# Designing a nanobody against a deazaflavin-dependent oxidoreductase

The surface covered here spans helices, strands and loops of a bacterial deazaflavin-dependent oxidoreductase from the nitroreductase family, mixing hydrophobic and charged side chains. All structures and binding effects are computed estimates that experiments would have to confirm.

Target: MSDWNAQVIAEFRANGGKVGGPFEGAPMIIVHAVGAKTGAVREVPLVYLPEDDGTMVIIASAGGAPKHPAWYHNLKANPRIEVEVGTERFAVTAEEIRDEERDLLWERIVAWRPGFGEYQEKTDRIIPLFRLT

Starting nanobody: QVQLQESGGGLVQAGGSLRLSCVASGRTIRFRVMVWFRQAPGKERKFVAAIIGSGTSYAESVKGRFTISRDNAKNTVHLQMNSLKPEDTAVYYCHSQYAFGEEEYWGKGTQVTVSS

Backbone model:
Amino acid sequence: MSDWNAQVIAEFRANGGKVGGPFEGAPMIIVHAVGAKTGAVREVPLVYLPEDDGTMVIIASAGGAPKHPAWYHNLKANPRIEVEVGTERFAVTAEEIRDEERDLLWERIVAWRPGFGEYQEKTDRIIPLFRLT
Amino acid sequence: QVQLQESGGGLVQAGGSLRLSCVASGRTIRFRVMVWFRQAPGKERKFVAAIIGSGTSYAESVKGRFTISRDNAKNTVHLQMNSLKPEDTAVYYCHSQYAFGEEEYWGKGTQVTVSS
């Protein structure tokens, strides 16, 4: 319970969706992922890439961990979810971005925040991306 | 598996300093969020400081007095604690996770006691 995610979420909610420190200036989102087996909701704070059309891209990097994060599997199973951005909470649908579109977008993500490239270098899995619409 | 060993706790007078260390084994800390928490008797664990990459975060009650740092070559995180107050008395726990909640590990804690 007293983990880093809880601290990030508390700061997000207290400050209109902003989180300082290592996330200073980064666009932040809370994803309410629905458990694939249990149906239990898990709140996951993430950095997202905003798109010009109002959609958002989230990155299943998990800091370069060798396996996809649990929320990846939950979003594949339960793609209709709620998110928090700023002070707003609303529904979106998550769709995995694949193939050439994924690779082009990945290049933009790494140019925007090079640390994601370091995460990919650490792991053999191809880091998945989701578009939230 | 990550194992975390804290050290550097002890008894110190108010206004004094201590330096805590947390040595990690089993996995490099380079890509992990490393966090210090503390727990006073009968109270819930509270966030103290975190480091990920070059970024740091501090609880308001310790900002300006505590500094978190890491030595990736020694797989070690430090908490430099200056201007200690009796209210800093607690067991201090080292915590490790990948960003946003994956593979969490906890140390066993080290006692810090600040006398007036």
């Amino acid at each position: 319970m007293s983990d880093w995610n809880a601290q990030v979420i508390a700061e997000f909610r207290a400050n209109g969706g902003k989180v300082g420190g290592p996330f200073e200036g980064a666009p932040m989102i809370i994803v309410h992922a629905v458990g694939a087996k249990t149906g239990a909701v898990r709140e996951v704070p993430l950095v997202y890439l905003p798109e010009d059309d109002g959609t958002m891209v989230i990155i299943a990097s998990a800091g370069g961990a060798p396996k996809h994060p649990a929320w990846y599997h939950n979003l594949k199973a339960n793609p209709r979810i709620e998110v928090e951005v700023g002070t707003e909470r609303f529904a979106v649908t998550a769709e995995e971005i694949r193939d050439e579109e994924r690779d082009l977008l990945w290049e933009r993500i790494v140019a925007w925040r090079p640390g994601f490239g370091e995460y990919q270098e650490k792991t053999d899995r191809i880091i998945p991306l989701f578009r939230l619409t | 598996q990550v194992q975390l060993q804290e050290s550097g706790g002890g008894l110190v007078q108010a206004g004094g300093s201590l330096r805590l260390s947390c040595v990690a084994s089993g996995r490099t800390i380079r890509f992990r969020v490393m966090v210090w928490f503390r727990q006073a008797p009968g109270k819930e664990r509270k966030f103290v400081a975190a480091i990920i990459g070059s970024g740091t975060s501090y609880a308001e009650s310790v900002k300006g007095r505590f500094t978190i740092s890491r030595d990736n070559a020694k797989n070690t995180v430090h908490l430099q604690m200056n201007s200690l107050k009796p209210e800093d008395t607690a067991v201090y726990y080292c915590h490790s996770q990948y960003a946003f909640g994956e593979e969490e590990y906890w140390g066993k804690g080290t006692q810090v006691t600040v006398s007036s």

Numbering is sequential along each chain, not an antibody scheme. Swaps always name binder residues, and the partners they contact belong to the target. Each variant is made from and compared with the baseline, the best design so far.

## Variant 1

Problem: The starting binder has no reliable pose, so its contacts are unknown. Are R27->Y and F31->L, both in CDR1, harmful or helpful?

Solution: Helpful, by prediction, and this becomes the baseline. L31 rests against target Y119 and K122, plausibly suiting the ring and lysine's hydrocarbon stem. Y27 makes no lasting contact, but neither swap is tested alone.

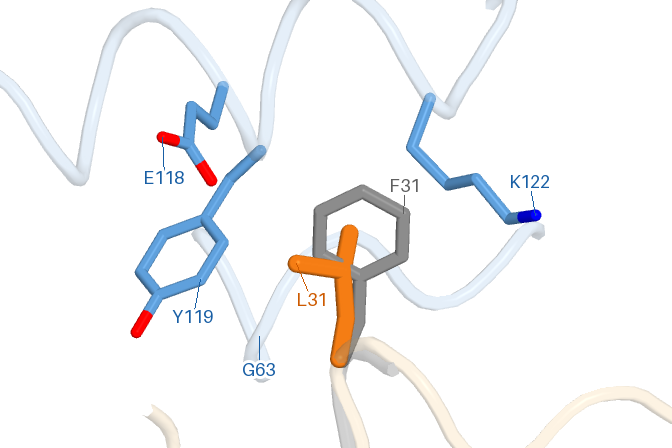
F31->L near target E118, Y119 and K122, with the old side chain gray, the new orange and target residues blue. These views use one predicted model apiece and draw its polar contacts as dashes; some don't hold up in repeat predictions, and the text doesn't count them.

## Variant 2

Problem: Binder S57 (CDR2) grazes target P22, and G101 (CDR3) grazes N5. Does S57->T with G101->L improve binding?

Solution: No, a large regression is predicted. No convincing pose remains. Replacing glycine may crowd or stiffen the loop, though threonine could also contribute.

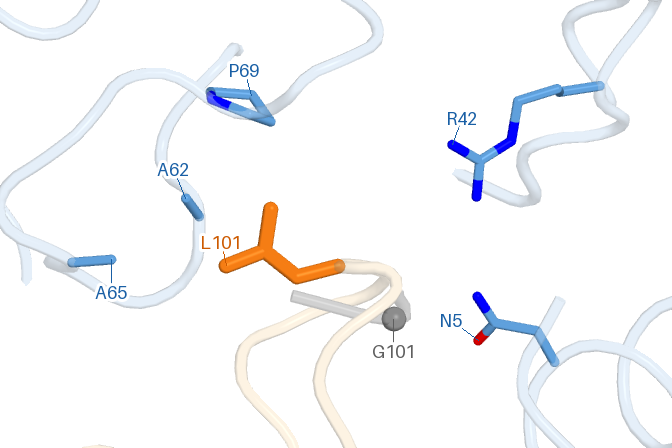
G101->L near target N5, A62 and P69.

## Variant 3

Problem: Binder L31 contacts target Y119 and K122, while Y98 (CDR3) lies against A65 and P66. Might L31->T with Y98->R bind more poorly?

Solution: Yes, much poorer binding is expected. The pose becomes uncertain. Both swaps make a packing side chain more polar, so either could be responsible.

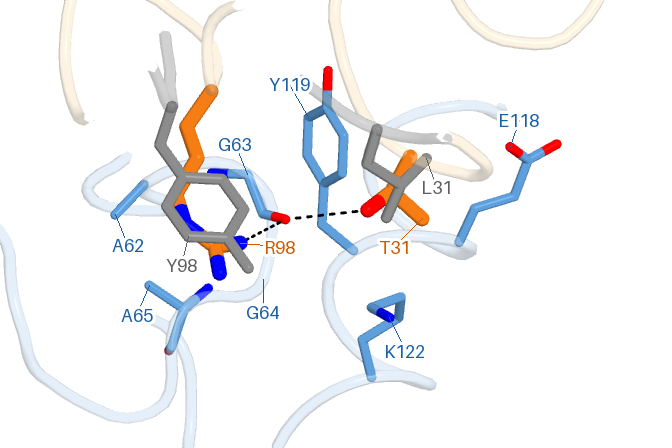
Y98->R and L31->T near target A65, Y119 and K122.

## Variant 4

Problem: Binder I52 (CDR2) touches target P22, and L31 touches Y119 and K122. Is I52->V with L31->H a downgrade?

Solution: Yes, a steep predicted downgrade. The binder has no dependable placement. Histidine's polar ring may replace leucine poorly, but the pairing leaves the cause open.

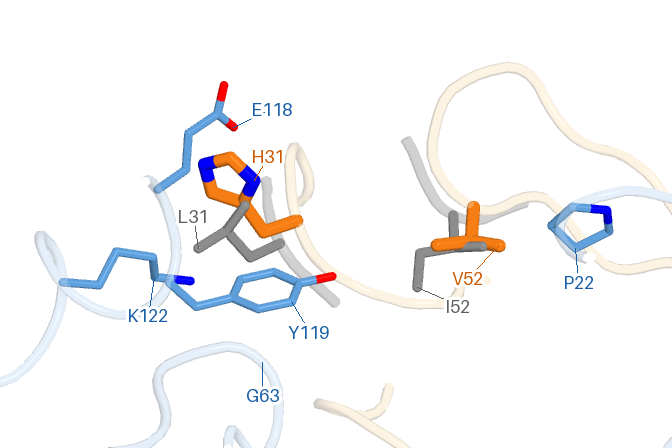
L31->H and I52->V near target P22, Y119 and K122.

## Variant 5

Problem: Binder F100 (CDR3) contacts target W4, N5, F23, P45 and L46, and its backbone hydrogen-bonds to N5. L31 meets Y119 and K122. What is the net effect of L31->N with F100->L?

Solution: A large net loss in predicted binding. No clear pose emerges. Asparagine is polar and leucine lacks the ring's broad face, so both patches may suffer.

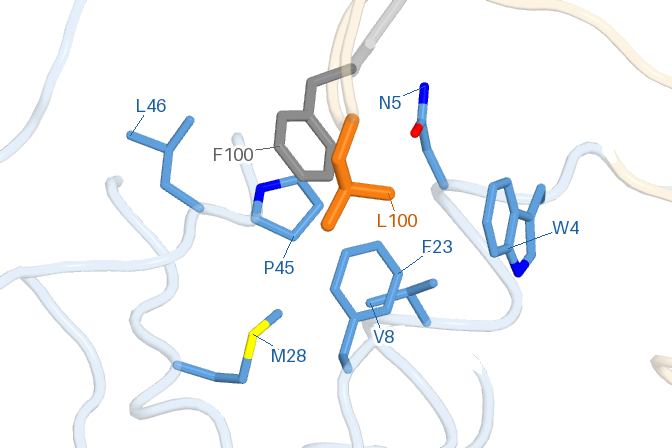
F100->L near target W4, F23, P45 and L46.

## Variant 6

Problem: Binder V33 (CDR1) touches target W4, and F100 occupies the patch around F23 and L46. True or false: V33->L with F100->H would boost affinity.

Solution: False; predicted affinity falls sharply. The pose is again unresolved. Histidine may be too polar for that patch, or leucine too long beside W4.

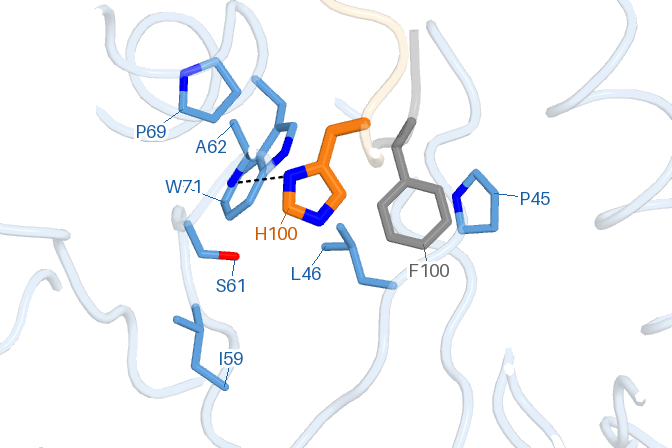
F100->H near target P45, L46 and W71.

## Variant 7

Problem: Binder A99 (CDR3) only brushes target A62 and G63. Is A99->L harmful or helpful?

Solution: Very helpful, by prediction, giving a new baseline. L99 reaches target W4, F23 and Y119, probably filling hydrophobic space that alanine leaves empty. Binder I52 also gains F23, while E102 leaves P69.

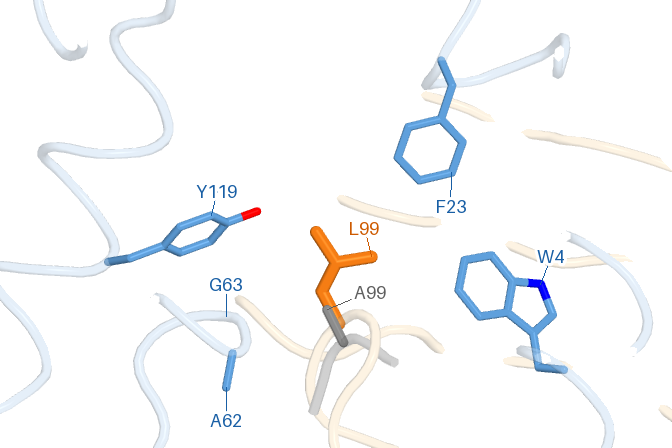
A99->L near target W4, F23 and Y119.

## Variant 8

Problem: Binder R30 (CDR1) forms a salt bridge with target E118, and V33 touches W4. Does R30->N with V33->M improve binding?

Solution: No, a large regression is predicted. M33 still meets W4, but neutral N30 has no steady partner. Binder I52 loses F23, L99 loses Y119, and E102 loses its hydrogen bond to the A70 backbone. The missing charge pair or methionine's length could explain this.

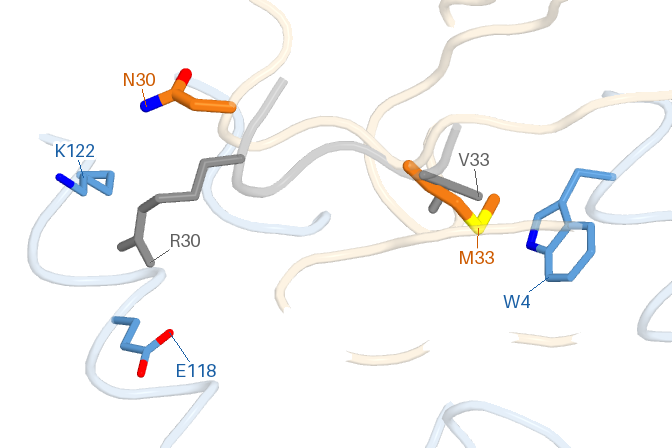
V33->M and R30->N near target W4 and E118.

## Variant 9

Problem: Binder Q97 (CDR3) hydrogen-bonds to target S2 and N5 and touches W4; Y98 covers A65 and P66. Might Q97->L with Y98->E bind more poorly?

Solution: Yes, far poorer binding is expected. L97 keeps W4 but cannot make those side-chain bonds, and E98 meets A62 instead. Binder F100 trades V8 for V47 and a backbone hydrogen bond to W71, while E102 releases A70. The gains apparently cannot offset the losses.

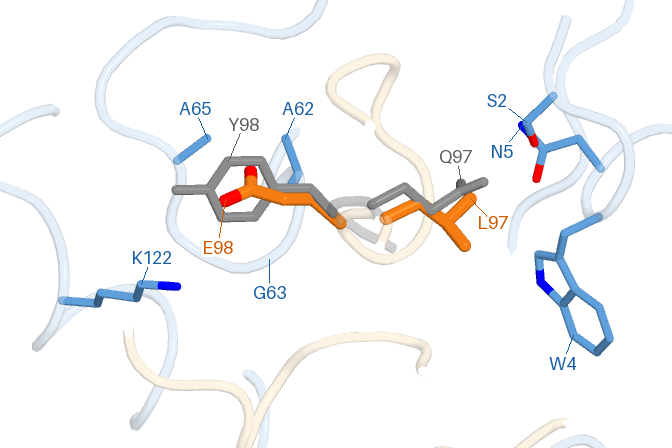
Y98->E and Q97->L near target S2, N5 and A65.

## Variant 10

Problem: Binder V33 touches target W4, and L99 sits among W4, F23 and Y119. Is V33->I with L99->E a downgrade?

Solution: Yes, a severe predicted downgrade. I33 retains W4, but E99 exchanges the aromatics for A62. Binder Y98 gains G63 and E102 gains P69, while Q97 loses its N5 bond and F100 loses V8. A charge probably suits the aromatic cluster badly, although isoleucine may contribute.

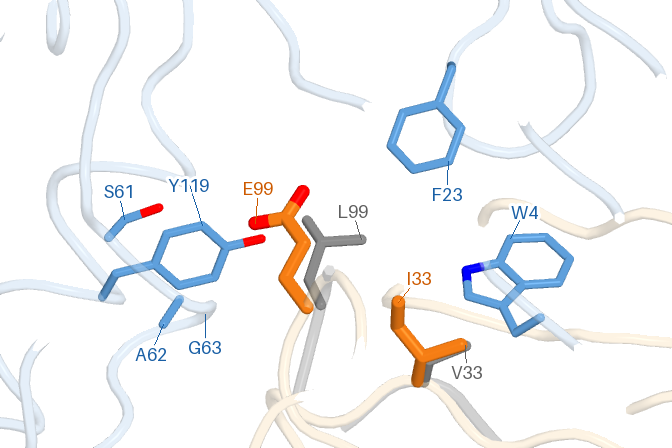
L99->E and V33->I near target W4, F23 and A62.

## Variant 11

Problem: Binder T28 (CDR1) has no steady partner, whereas L99 contacts three target aromatics. What is the net effect of T28->S with L99->A?

Solution: A large predicted net loss. S28 stays unengaged, and A99 merely skims A62 and G63. Binder F100 loses V8 but regains its backbone bond to N5, and E102 regains P69. Undoing the helpful swap of variant 7 is the likely cause.

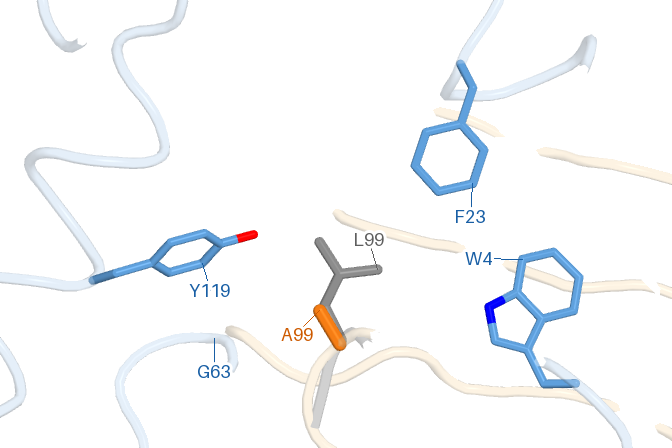
L99->A near target W4, F23 and Y119.

## Variant 12

Problem: Binder F100 contacts target W4, V8, F23, P45 and L46. True or false: F100->Y would boost affinity.

Solution: False; predicted affinity drops steeply. Y100 keeps F23, P45 and L46 but loses W4 and V8. The pocket seems to accommodate even one added hydroxyl poorly.

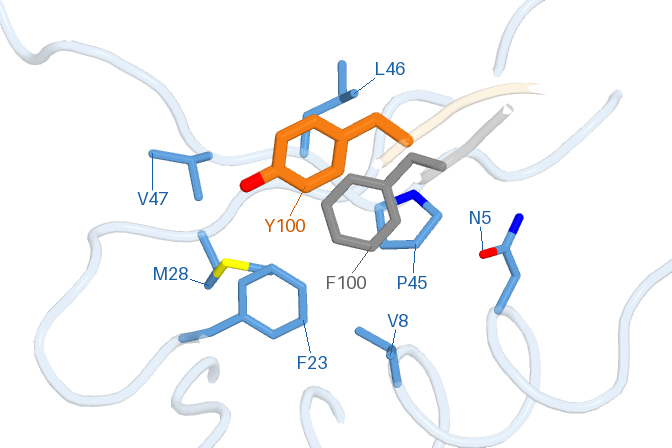
F100->Y near target V8, F23, P45 and L46.

## Variant 13

Problem: Binder F100 fills that pocket, and G101 lightly touches target N5. Are F100->T and G101->S harmful or helpful?

Solution: Very harmful, by prediction. No trustworthy pose survives. Threonine probably leaves much of the pocket empty, and serine may restrict the loop.

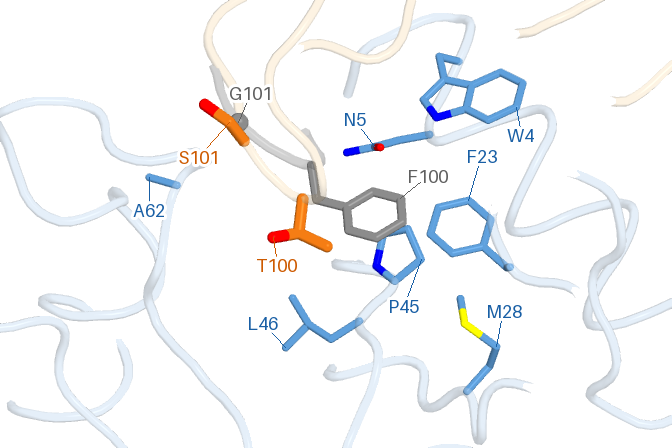
F100->T and G101->S near target N5, F23 and L46.

## Variant 14

Problem: Binder L99 nestles against target W4, F23 and Y119. Does L99->N improve binding?

Solution: No, a large regression is predicted. The binder's position becomes uncertain. Asparagine roughly matches leucine in size, suggesting that this site needs hydrophobicity as well as bulk.

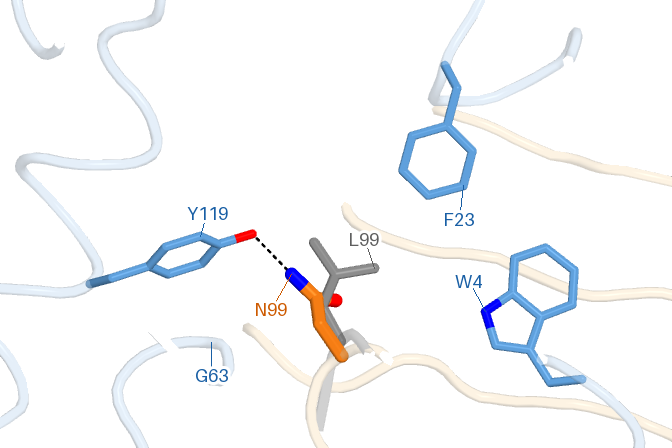
L99->N near target W4, F23 and Y119.

## Variant 15

Problem: The ring of binder F100 lies against target W4, V8, F23, P45 and L46. Might F100->R bind more poorly?

Solution: Yes, much poorer binding is expected. No settled pose is found. Burying a charge among nonpolar side chains is probably too costly.

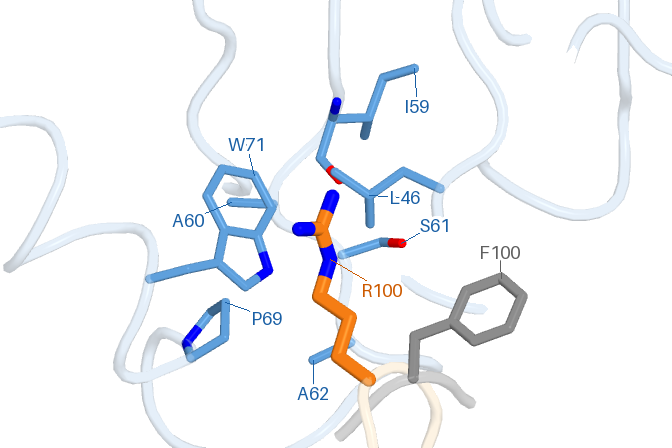
F100->R laid onto the earlier design's pose, near target L46, I59 and W71.

## Variant 16

Problem: Binder T28 makes no steady contact, and I52 touches target W4, P22 and F23. Is T28->S with I52->V a downgrade?

Solution: No, a predicted upgrade, which becomes the baseline. S28 remains unengaged, while V52 keeps W4 and P22 but loses F23. These contacts do not explain the gain, and neither swap is isolated. Both appear in earlier losing pairs, which points toward L31->H and L99->A as the liabilities there.

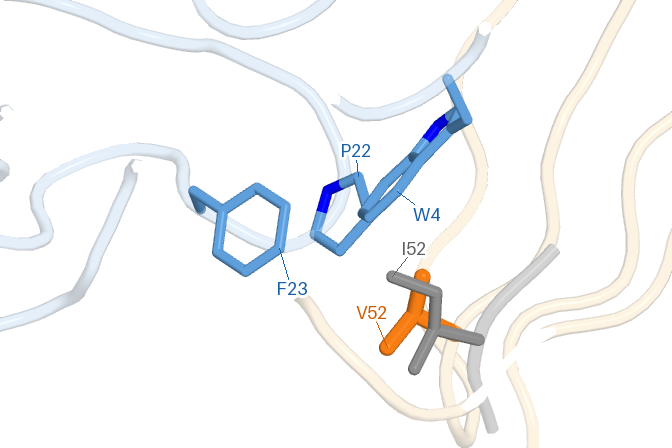
I52->V near target W4, P22 and F23.

## Variant 17

Problem: Binder R32 (CDR1) has no lasting target partner. What is the net effect of R32->D?

Solution: A net loss in predicted binding. D32 forms a salt bridge with target K122, and the binder's G101 backbone bonds to N5. However, binder F37 loses W4, F100 loses M28, and E104 sits near the like-charged D3. Lost packing and repulsion may outweigh the new bonds.

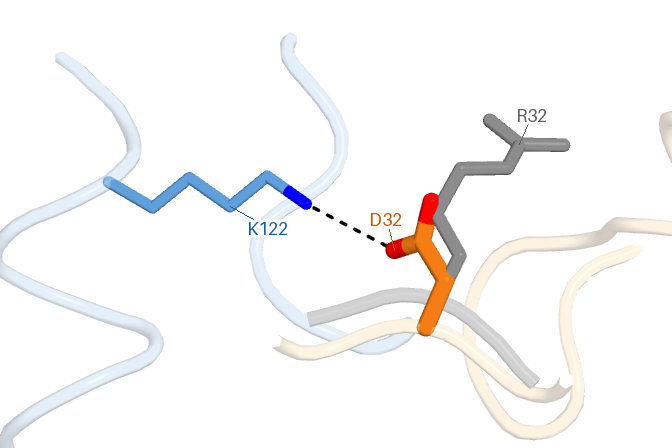
R32->D near target K122.

## What this target wants

Variant 16 is best overall, with a confidently modelled interface and far better predicted binding than the start. It carries R27->Y, T28->S, F31->L, I52->V and A99->L.

Final nanobody: QVQLQESGGGLVQAGGSLRLSCVASGYSIRLRVMVWFRQAPGKERKFVAAIVGSGTSYAESVKGRFTISRDNAKNTVHLQMNSLKPEDTAVYYCHSQYLFGEEEYWGKGTQVTVSS

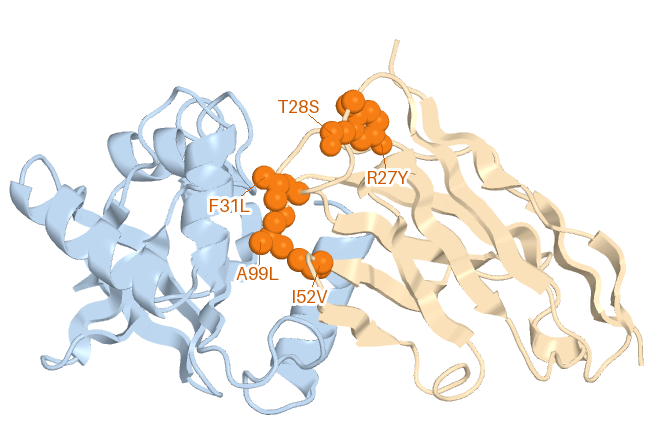
The final complex, with the target pale blue, the binder pale orange and side chains changed from the start as orange spheres.

The predictions favor a hydrophobic core around target W4. Binder L99 joins W4, F23 and Y119, while F100 contacts W4, V8, F23, M28, P45 and L46. Binder V33, V35, F37, F47, A50 and V52 also surround W4. Leucine at 99 and phenylalanine at 100 have the clearest support, since each is tested through single swaps.

Around that core, the predictions favor keeping hydrophobic L31 against target Y119 and K122, aromatic Y98 over A65 and P66, Q97 for hydrogen bonds to S2 and N5, positive R30 opposite E118, and flexible G101. That evidence comes from paired swaps and is less certain. Binder R45 also pairs with target D3, and E102 bonds to the A70 backbone, though neither is varied.

The predictions disfavor small, polar or charged side chains at binder positions 99 and 100, even tyrosine at 100. They also argue against aspartate at 32, where a new salt bridge comes with lost packing elsewhere.